A nanobody against a DUF4864 domain-containing protein from Rhodobacterales

The site on this target poses a problem of mixed chemistry. Its helices and strands present greasy and aromatic side chains alongside charged ones and stretches of polar backbone. A binder has to cover the nonpolar surface without stripping water from polar groups that it cannot pair. The effects described here come from a structure prediction model, so structures and outcomes alike are computed and may not reflect real binding.

Target sequence: MRNLISARAFSLVVALALAGPAAAQQAEIAETIQRQMDAFLAEDEGAAFGFASPGIQGLFGTPENFGRMVRDGYPMVWSPGDVRFGKLAERGGLWVQNVYVSDAAGAPHLLEYTMEQIDGRWCIAGVRILEMPEAAV

Starting nanobody sequence: QVQLQESGGGLVQPGGSLRLSCAASGSLSSIYFIGWYRQVPGKERELVATIFSNGSAIFADSARGRFTISRGNAKNTVYLQMNNLKPEDTAVYYCWSAEGWSPGSATWGQGTQVTVSS

The two are predicted to dock like this:
């Protein structure tokens, strides 16, 4: 009786081990983006700034400057509604994650998040607004 | 593609002022940020000031209170007004622009020399 339970548990562990690093990587990237959006919803500019890469932190200098830029220029990131993660692709040694998000008025937006891993931690290295495809949403 | 052209550099005494200009041309609809970096020979480029499409601006600590950044009427030209200049402000000043948040997508101008000496 003990052998049947052990064999099934071992099989489940092997199946999880075969899922590969790509699935775990995509989950970590999506979680990082979601955590920054949650920080913006909580109006915690310091926490949101902490998810940005050193390059972005240097570009904006302070959490307050960064927060102002996001609030004024990216209201769908400052106060996101529904969030859906689209295609993830590697490009030029960085990872690019498409993010579909609704703003506070319910309007859909497509964002491109450039992701960088520094010392084992995922950081947001860039965000730009893409044109919505006609078939999306 | 955006192209950037700086002007207005020169030699000035400490405490003096200069006004740098950056003219943008090309695919202007993709410009989210226009700003200024500076480089002392042998050092990395460092942020001076950035102005966003919505008119908000950010400054390095070394520039805050002494420098202002503005857009021209056509929004294709950005000005850096530098007041109370110090010898440590001596550098090549580069105009730059970027799409979105990424410094790696930056387009740079050719640079203009600013020299502050007594």
């Amino acid at each position: 009786m003990r052998n049947l339970i052990s064999a099934r548990a071992f099989s489940l562990v092997v199946a999880l081990a075969l899922a590969g690093p790509a699935a775990a990587q995509q989950a970590e990237i999506a979680e990082t983006i979601q955590r920054q959006m949650d920080a913006f919803l909580a109006e915690d500019e310091g926490a949101a700034f902490g998810f940005a890469s050193p390059g972005i932190q240097g570009l904006f200098g302070t959490p307050e400057n960064f927060g102002r830029m996001v609030r004024d220029g990216y209201p769908m990131v400052w106060s996101p509604g529904d969030v859906r993660f689209g295609k993830l692709a590697e490009r030029g040694g960085l990872w690019v994650q498409n993010v579909y998000v609704s703003d506070a008025a319910g309007a859909p937006h497509l964002l491109e998040y450039t992701m960088e891993q520094i010392d084992g931690r995922w950081c947001i290295a860039g965000v730009r607004i893409l044109e919505m495809p006609e078939a999306a949403v | 593609q955006v192209q950037l052209q700086e002007s207005g550099g020169g030699l000035v005494q400490p405490g003096g002022s200069l006004r740098l200009s950056c003219a943008a041309s090309g695919s202007l609809s993709s410009i989210y940020f226009i700003g200024w970096y500076r480089q002392v020979p042998g050092k990395e480029r460092e942020l001076v000031a950035t102005i966003f499409s919505n008119g908000s601006a950010i400054f390095a600590d070394s520039a805050r209170g002494r420098f202002t950044i503005s857009r021209g009427n056509a929004k294709n030209t950005v000005y850096l007004q530098m007041n109370n200049l110090k010898p440590e402000d001596t550098a090549v000043y580069y105009c730059w622009s970027a799409e979105g948040w990424s410094p790696g997508s930056a387009t740079w101008g050719q640079g203009t020399q600013v020299t502050v000496s007594s």

Numbering runs sequentially along each chain and follows no antibody scheme. All edits are in the binder's three variable loops, CDR1 to CDR3, and each candidate is built on the running best, initially the starting nanobody.

Candidate 1. Consider Phe52Tyr in CDR2 with Ser102Asn and Ala106Ser in CDR3. Relative to the running best, predicted affinity is raised. The starting nanobody has no reliable placement on the target, so there are no old contacts to compare. Now Tyr52 hydrogen-bonds to the backbone of target Met69 and rests against Met69, Asp72 and Gly73. Asn102 lies on target Gly126, and Ser106 grazes target Leu59. No edit can be credited alone, and all three are carried forward.

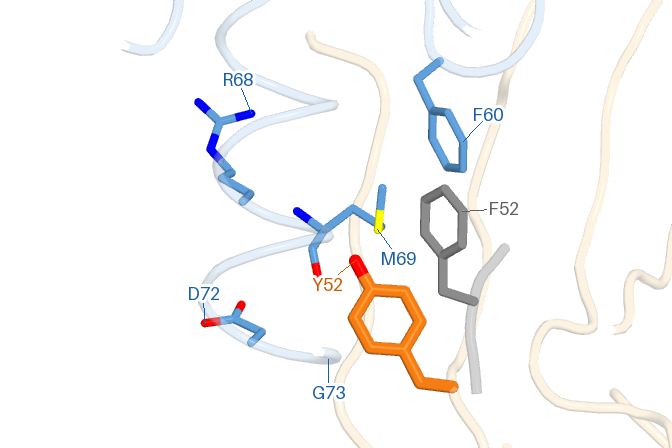
Phe52Tyr near target Met69, Asp72 and Gly73, with the old side chain gray, the new one orange and target residues blue. In every panel, a dashed line is a polar contact in that particular model; the text counts only contacts that most of the models share.

Candidate 2. Here is the call for Asn102Thr in CDR3: predicted binding is down. Where asparagine lay on target Gly126, threonine hydrogen-bonds to target Tyr74 and the Val127 backbone and leans on Arg128. However, binder Tyr32 loses its hold on target Gly73, Tyr74 and Ile129, a cost that may outweigh the new bonds. Asn102 stays.

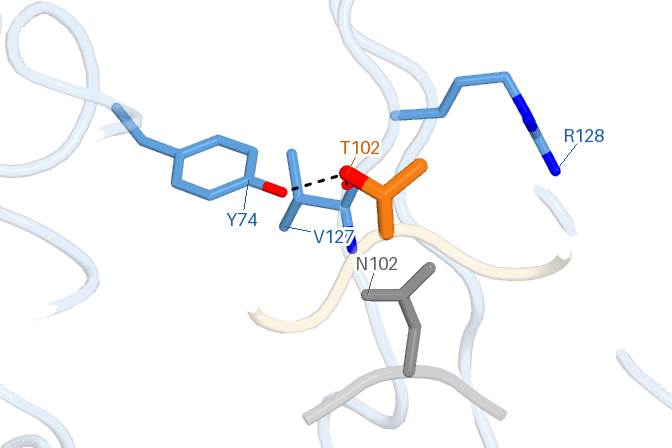
Asn102Thr near target Tyr74, Val127 and Arg128, with the old binder laid onto the new pose.

Candidate 3. Asn54His in CDR2 with Ala106's replacement edited again, Ser106Val in CDR3, renders the binder less potent in the prediction. Histidine keeps asparagine's hydrogen bond to the backbone of target Asp72, and valine, like serine, only brushes target Leu59. The contacts do not explain the decline, and neither edit is kept.

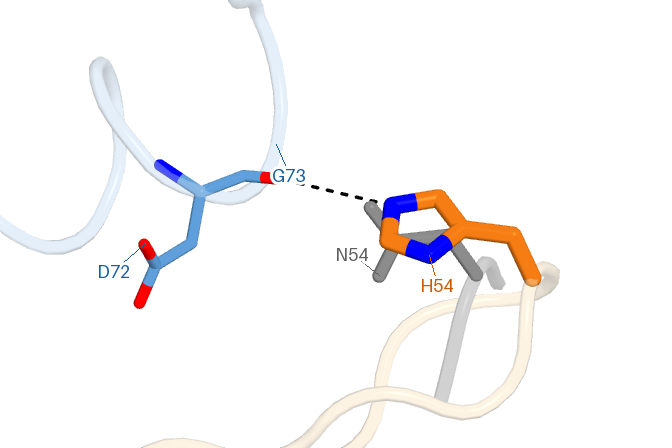
Asn54His beside target Asp72 and Gly73.

Candidate 4. Consider Pro103Ala in CDR3. Against the running best, modelled affinity is lowered. Proline sat on target Gly55, whereas alanine only skims target Ile56, Leu59 and Ala125. Next door, binder Trp101 trades target Ile124 for Phe60. Proline's ring restricts the backbone, so it may be holding this loop in shape, and it stays.

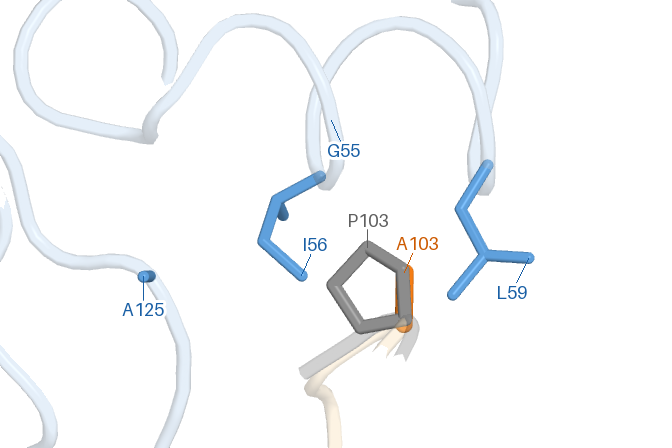
Pro103Ala among target Gly55, Ile56, Leu59 and Ala125.

Candidate 5. The call for Ser56Arg in CDR2 is that predicted binding is sharply down. Serine made only glancing contact with target Asp72. Arginine might seem a natural partner for that acid, yet the complex no longer has a dependable pose. Perhaps the position cannot accommodate so long a side chain. The edit is dropped.

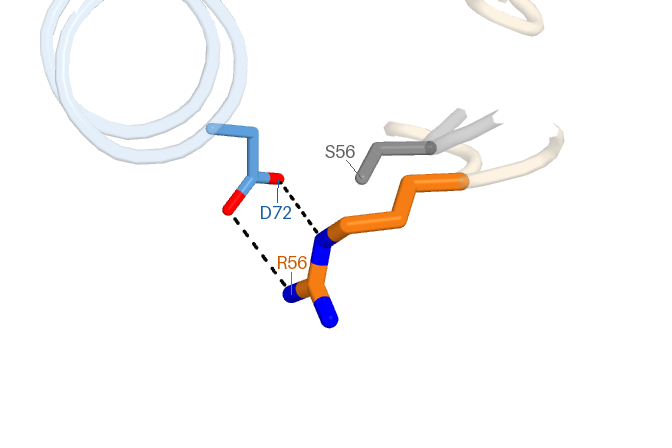
Ser56Arg beside target Asp72.

Candidate 6. Trp96Phe in CDR3 is expected to render the binder less potent. Tryptophan packed against target Leu59, and with phenylalanine the binder cannot be placed with confidence. The larger ring may be needed to reach that leucine or to support the loop. Trp96 stays.

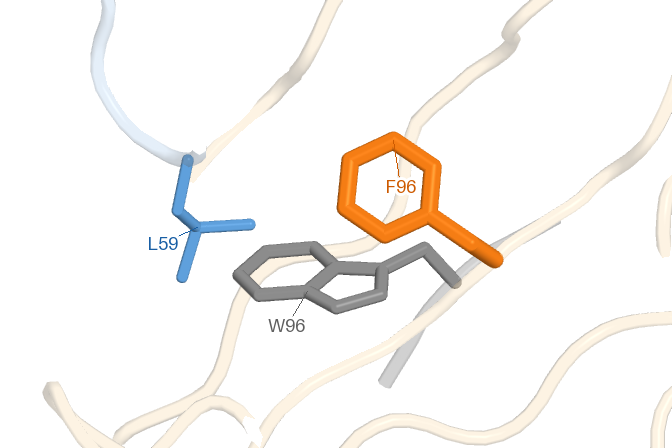
Trp96Phe beside target Leu59.

Candidate 7. Consider Ser30Lys in CDR1 with Tyr52Ile in CDR2. Relative to the running best, predicted affinity is greatly raised. Neither serine nor lysine at 30 makes lasting contact with the target. Isoleucine gives up tyrosine's hydrogen bond and packing with target Met69 but still covers Asp72 and Gly73. A compact side chain may let the loop settle better, though these contacts neither explain so large a gain nor separate the edits. Both are carried forward.

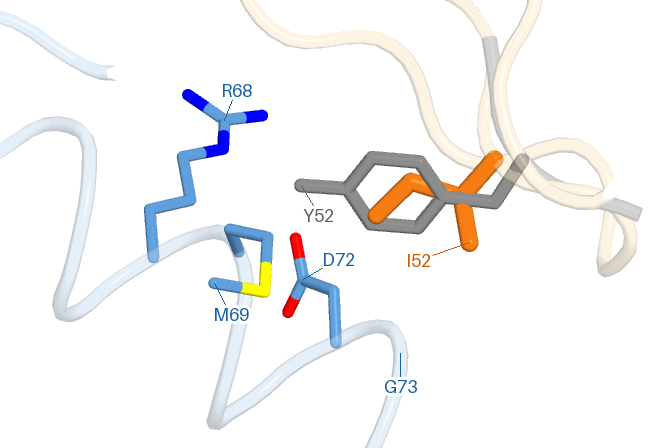
Tyr52Ile near target Arg68, Met69, Asp72 and Gly73.

Candidate 8. For Asn102Asp with Pro103Arg, both in CDR3, computed binding is down. In the new running best, Asn102 hydrogen-bonds to target Thr114 and the Val127 backbone. Aspartate, whose side chain cannot donate hydrogen bonds, keeps only the packing on Gly126. Arginine forms a salt bridge with target Glu116 but abandons proline's contacts with Gly55 and Ile56. Binder Trp101 gains target Phe60 while losing Val70, Val77 and Gly126. The salt bridge apparently cannot repay these losses, and both edits are dropped.

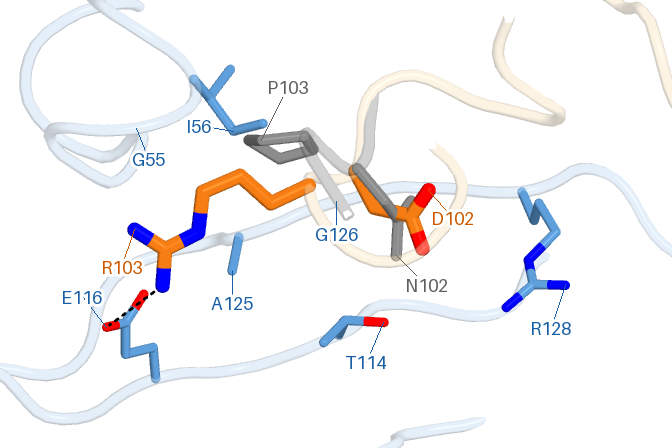
Asn102Asp and Pro103Arg near target Gly55, Ile56, Thr114, Glu116 and Gly126.

Candidate 9. Tyr32Arg in CDR1, Asn54Ile in CDR2 and Gly100Leu in CDR3 together render the binder far less potent in the model. Previously, Tyr32 bonded to the backbone of target Gly73 and packed on Tyr74 and Ile129, Asn54 bonded to the backbone of target Asp72, and Gly100 grazed target Tyr74, Val127 and Arg128. Now no credible pose emerges. Charge repulsion, a lost hydrogen bond or crowding could each be responsible. None of the edits is kept.

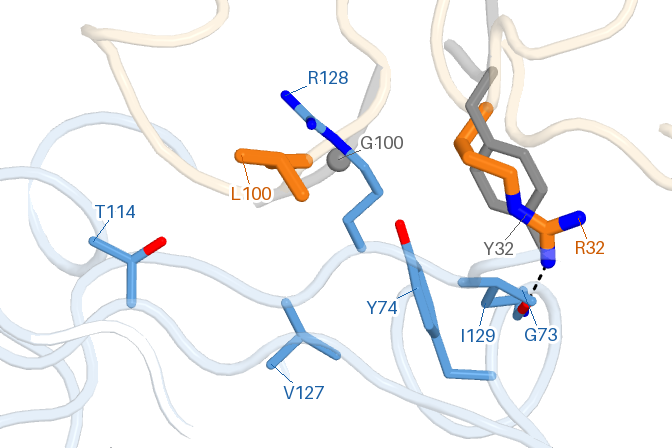
Tyr32Arg and Gly100Leu near target Gly73, Tyr74, Val127, Arg128 and Ile129.

Candidate 10. Consider Pro103Tyr in CDR3. Compared with the running best, expected affinity is lowered. Tyrosine retains proline's contact with target Gly55 but not Ile56, and binder Trp101 exchanges target Val77 for Phe60. Alanine, arginine and tyrosine at 103 all come with this shift toward Phe60, suggesting that proline helps aim the tryptophan. Pro103 stays.

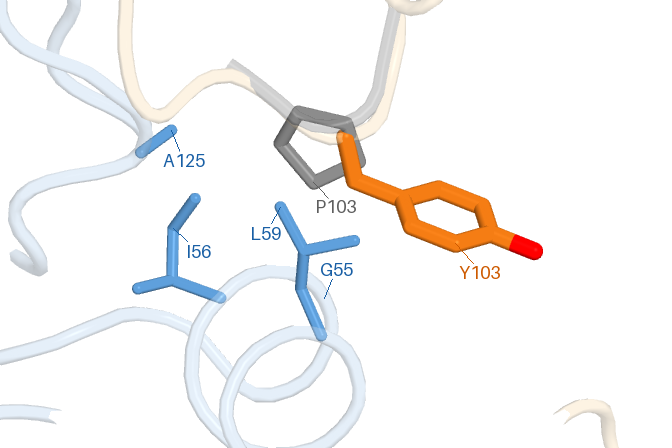
Pro103Tyr among target Gly55, Ile56, Leu59 and Ala125.

Candidate 11. Here is the call for Ser56Gln with Phe59Trp, both in CDR2: modelled binding is down. Glutamine rests on target Asp72, as serine now does. Tryptophan skims target Asn65, as phenylalanine did, and also Arg68, while binder Ile58 loses its packing on that arginine. The added bulk may displace a useful neighbour, and both edits are discarded.

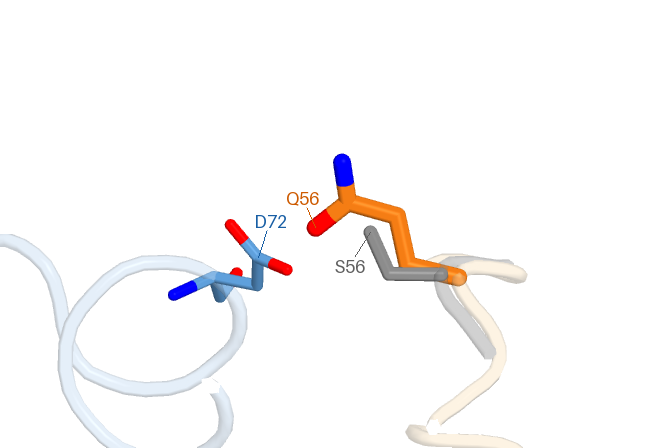
Ser56Gln beside target Asp72.

Candidate 12. Ile58Glu in CDR2 is predicted to render the binder much less potent. Isoleucine lay against target Arg68 and Met69, and with glutamate the pose becomes uncertain. Although an acid could pair with arginine, this position probably needs to cover methionine and the arginine's hydrocarbon stem, where a charge is costly to bury. Ile58 stays.

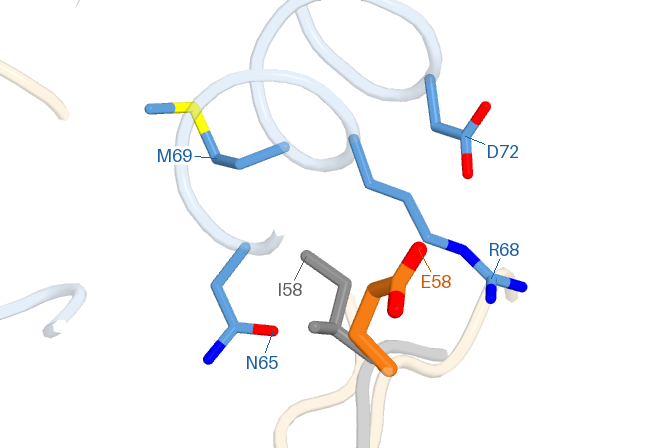
Ile58Glu near target Asn65, Arg68, Met69 and Asp72, with the variant laid onto the earlier design's pose.

Candidate 13. Consider Ser56Glu with Ala57Val, both in CDR2. Relative to the running best, computed affinity is steeply lowered. Serine's packing on target Asp72 dwindles to a graze with glutamate, plausibly because the acids repel, and position 57 has no settled contact either way. Binder Asn54 loses its bond to the Asp72 backbone, and binder Trp101 leaves target Met69. New packing by binder Tyr32 on target Gly73 and binder Thr50 on target Met69 does not appear to compensate. Neither edit is kept.

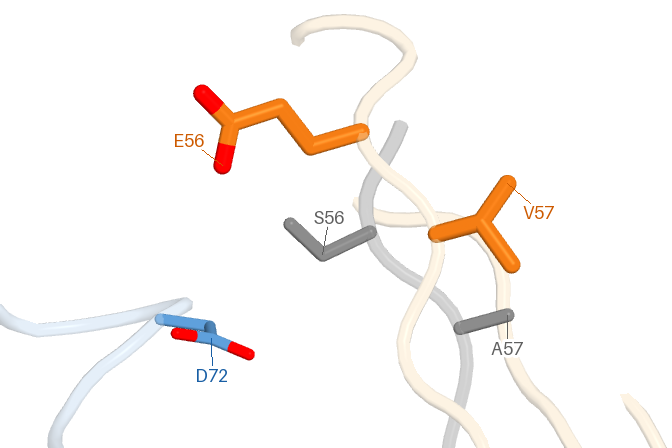
Ser56Glu and Ala57Val near target Asp72.

Candidate 14. The call for Tyr32Ser and Phe33Tyr in CDR1 with Ser56Gly in CDR2 is that predicted binding is far down. Tyr33 preserves phenylalanine's packing on target Phe60, Met69 and Tyr74. Ser32, however, loses tyrosine's contacts with target Gly73, Tyr74 and Ile129, and Gly56 falls away from target Asp72. The shortened side chains are the likelier cause, although the added hydroxyl at 33 is not tested alone. All three edits are dropped.

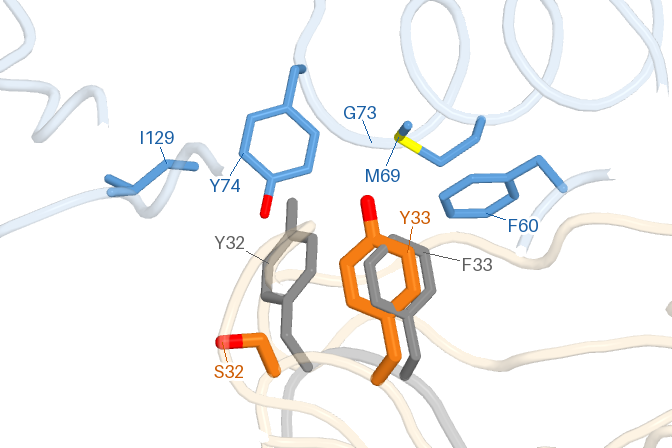
Phe33Tyr and Tyr32Ser near target Phe60, Met69, Gly73, Tyr74 and Ile129.

Candidate 15. Asn54Leu and Phe59His in CDR2 with Asn102Tyr in CDR3 render the binder markedly less potent in the prediction. Leucine cannot supply asparagine's hydrogen bond to the backbone of target Asp72, and histidine brushes target Asn65 as phenylalanine did. Tyr102 spreads over target Gly126, Val127 and Arg128 but forfeits the bonds to Thr114 and Val127. Binder Trp101 loses target Val70 and Val77. Binder Arg64 no longer sits close to target Arg68, but that relief seems too small to offset the losses. The running best is unchanged.

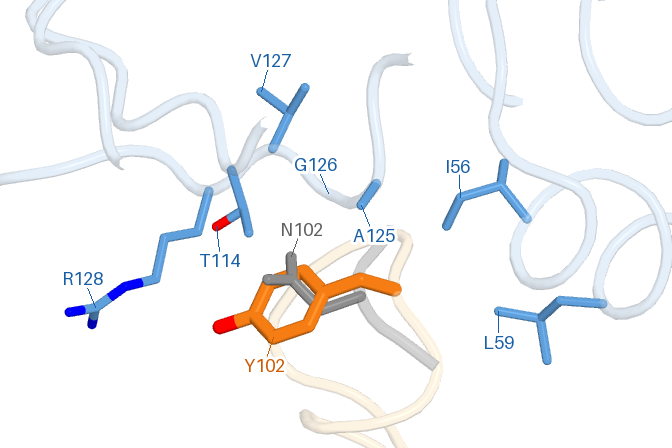
Asn102Tyr near target Thr114, Gly126, Val127 and Arg128.

Candidate 16. Consider Tyr32Gln in CDR1. Relative to the running best, predicted affinity is greatly raised. Tyrosine bonded to the backbone of target Gly73 and packed on Tyr74 and Ile129. Glutamine instead hydrogen-bonds to Tyr74 and the Ile129 backbone while packing on Arg128 and Ile129. Elsewhere, binder Ile52 gains target Met69, binder Asn54 gains target Gly73, and binder Trp101 reaches target Phe40. A slim, neutral amide may let the whole binder seat more closely while offering reach that serine lacks. The edit is kept.

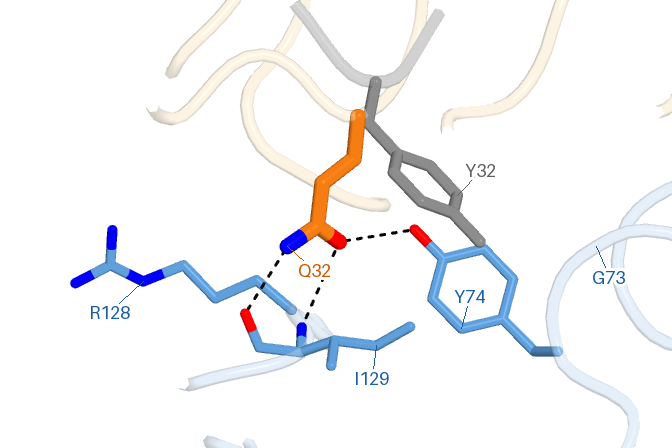
Tyr32Gln among target Gly73, Tyr74, Arg128 and Ile129.

Candidate 16 is the overall best, with a confidently modelled interface and far stronger predicted binding than the start. It carries Ser30Lys, Tyr32Gln, Phe52Ile, Ser102Asn and Ala106Ser.

Final nanobody sequence: QVQLQESGGGLVQPGGSLRLSCAASGSLSKIQFIGWYRQVPGKERELVATIISNGSAIFADSARGRFTISRGNAKNTVYLQMNNLKPEDTAVYYCWSAEGWNPGSSTWGQGTQVTVSS

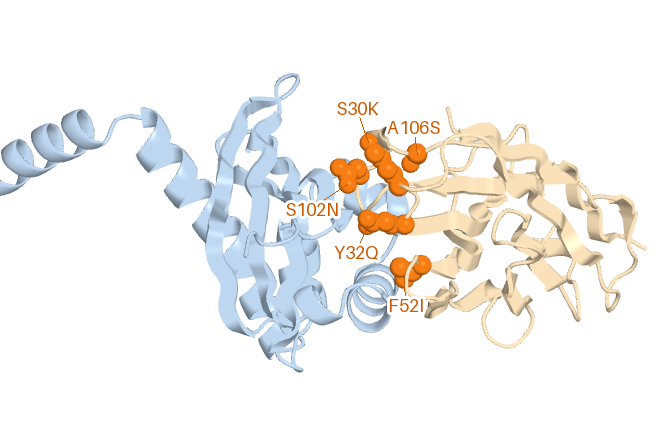
The final complex, with the target pale blue, the binder pale orange and side chains that differ from the start as orange spheres.

For this target, the predictions favor a nonpolar centre edged with neutral hydrogen-bonding groups. Binder Trp101, never itself edited, lies among target residues including Phe40, Ile56, Phe66, Val70, Val77 and Ile124, and pairs backbone to backbone with Val127. Around it, the favored binder side chains are an aromatic Phe33 against target Phe60, Met69 and Tyr74, a large Trp96 on target Leu59, aliphatic Ile52 and Ile58 over target Met69, and a rigid Pro103 against target Gly55 and Ile56.

At the edge, the predictions favor amides at binder positions 32, 54 and 102 and a small serine at 56, all of which hydrogen-bond to target backbone. Binder Tyr37, in the framework, bonds to the backbone of target Leu59, while binder Asp61 and Glu99 form salt bridges with target Arg68 and Arg128, respectively; these positions are untested. The predictions disfavor charge at binder 56 or 58, replacing Pro103, shrinking Trp96, and buying a new contact at the cost of those already made by Trp101 or CDR1.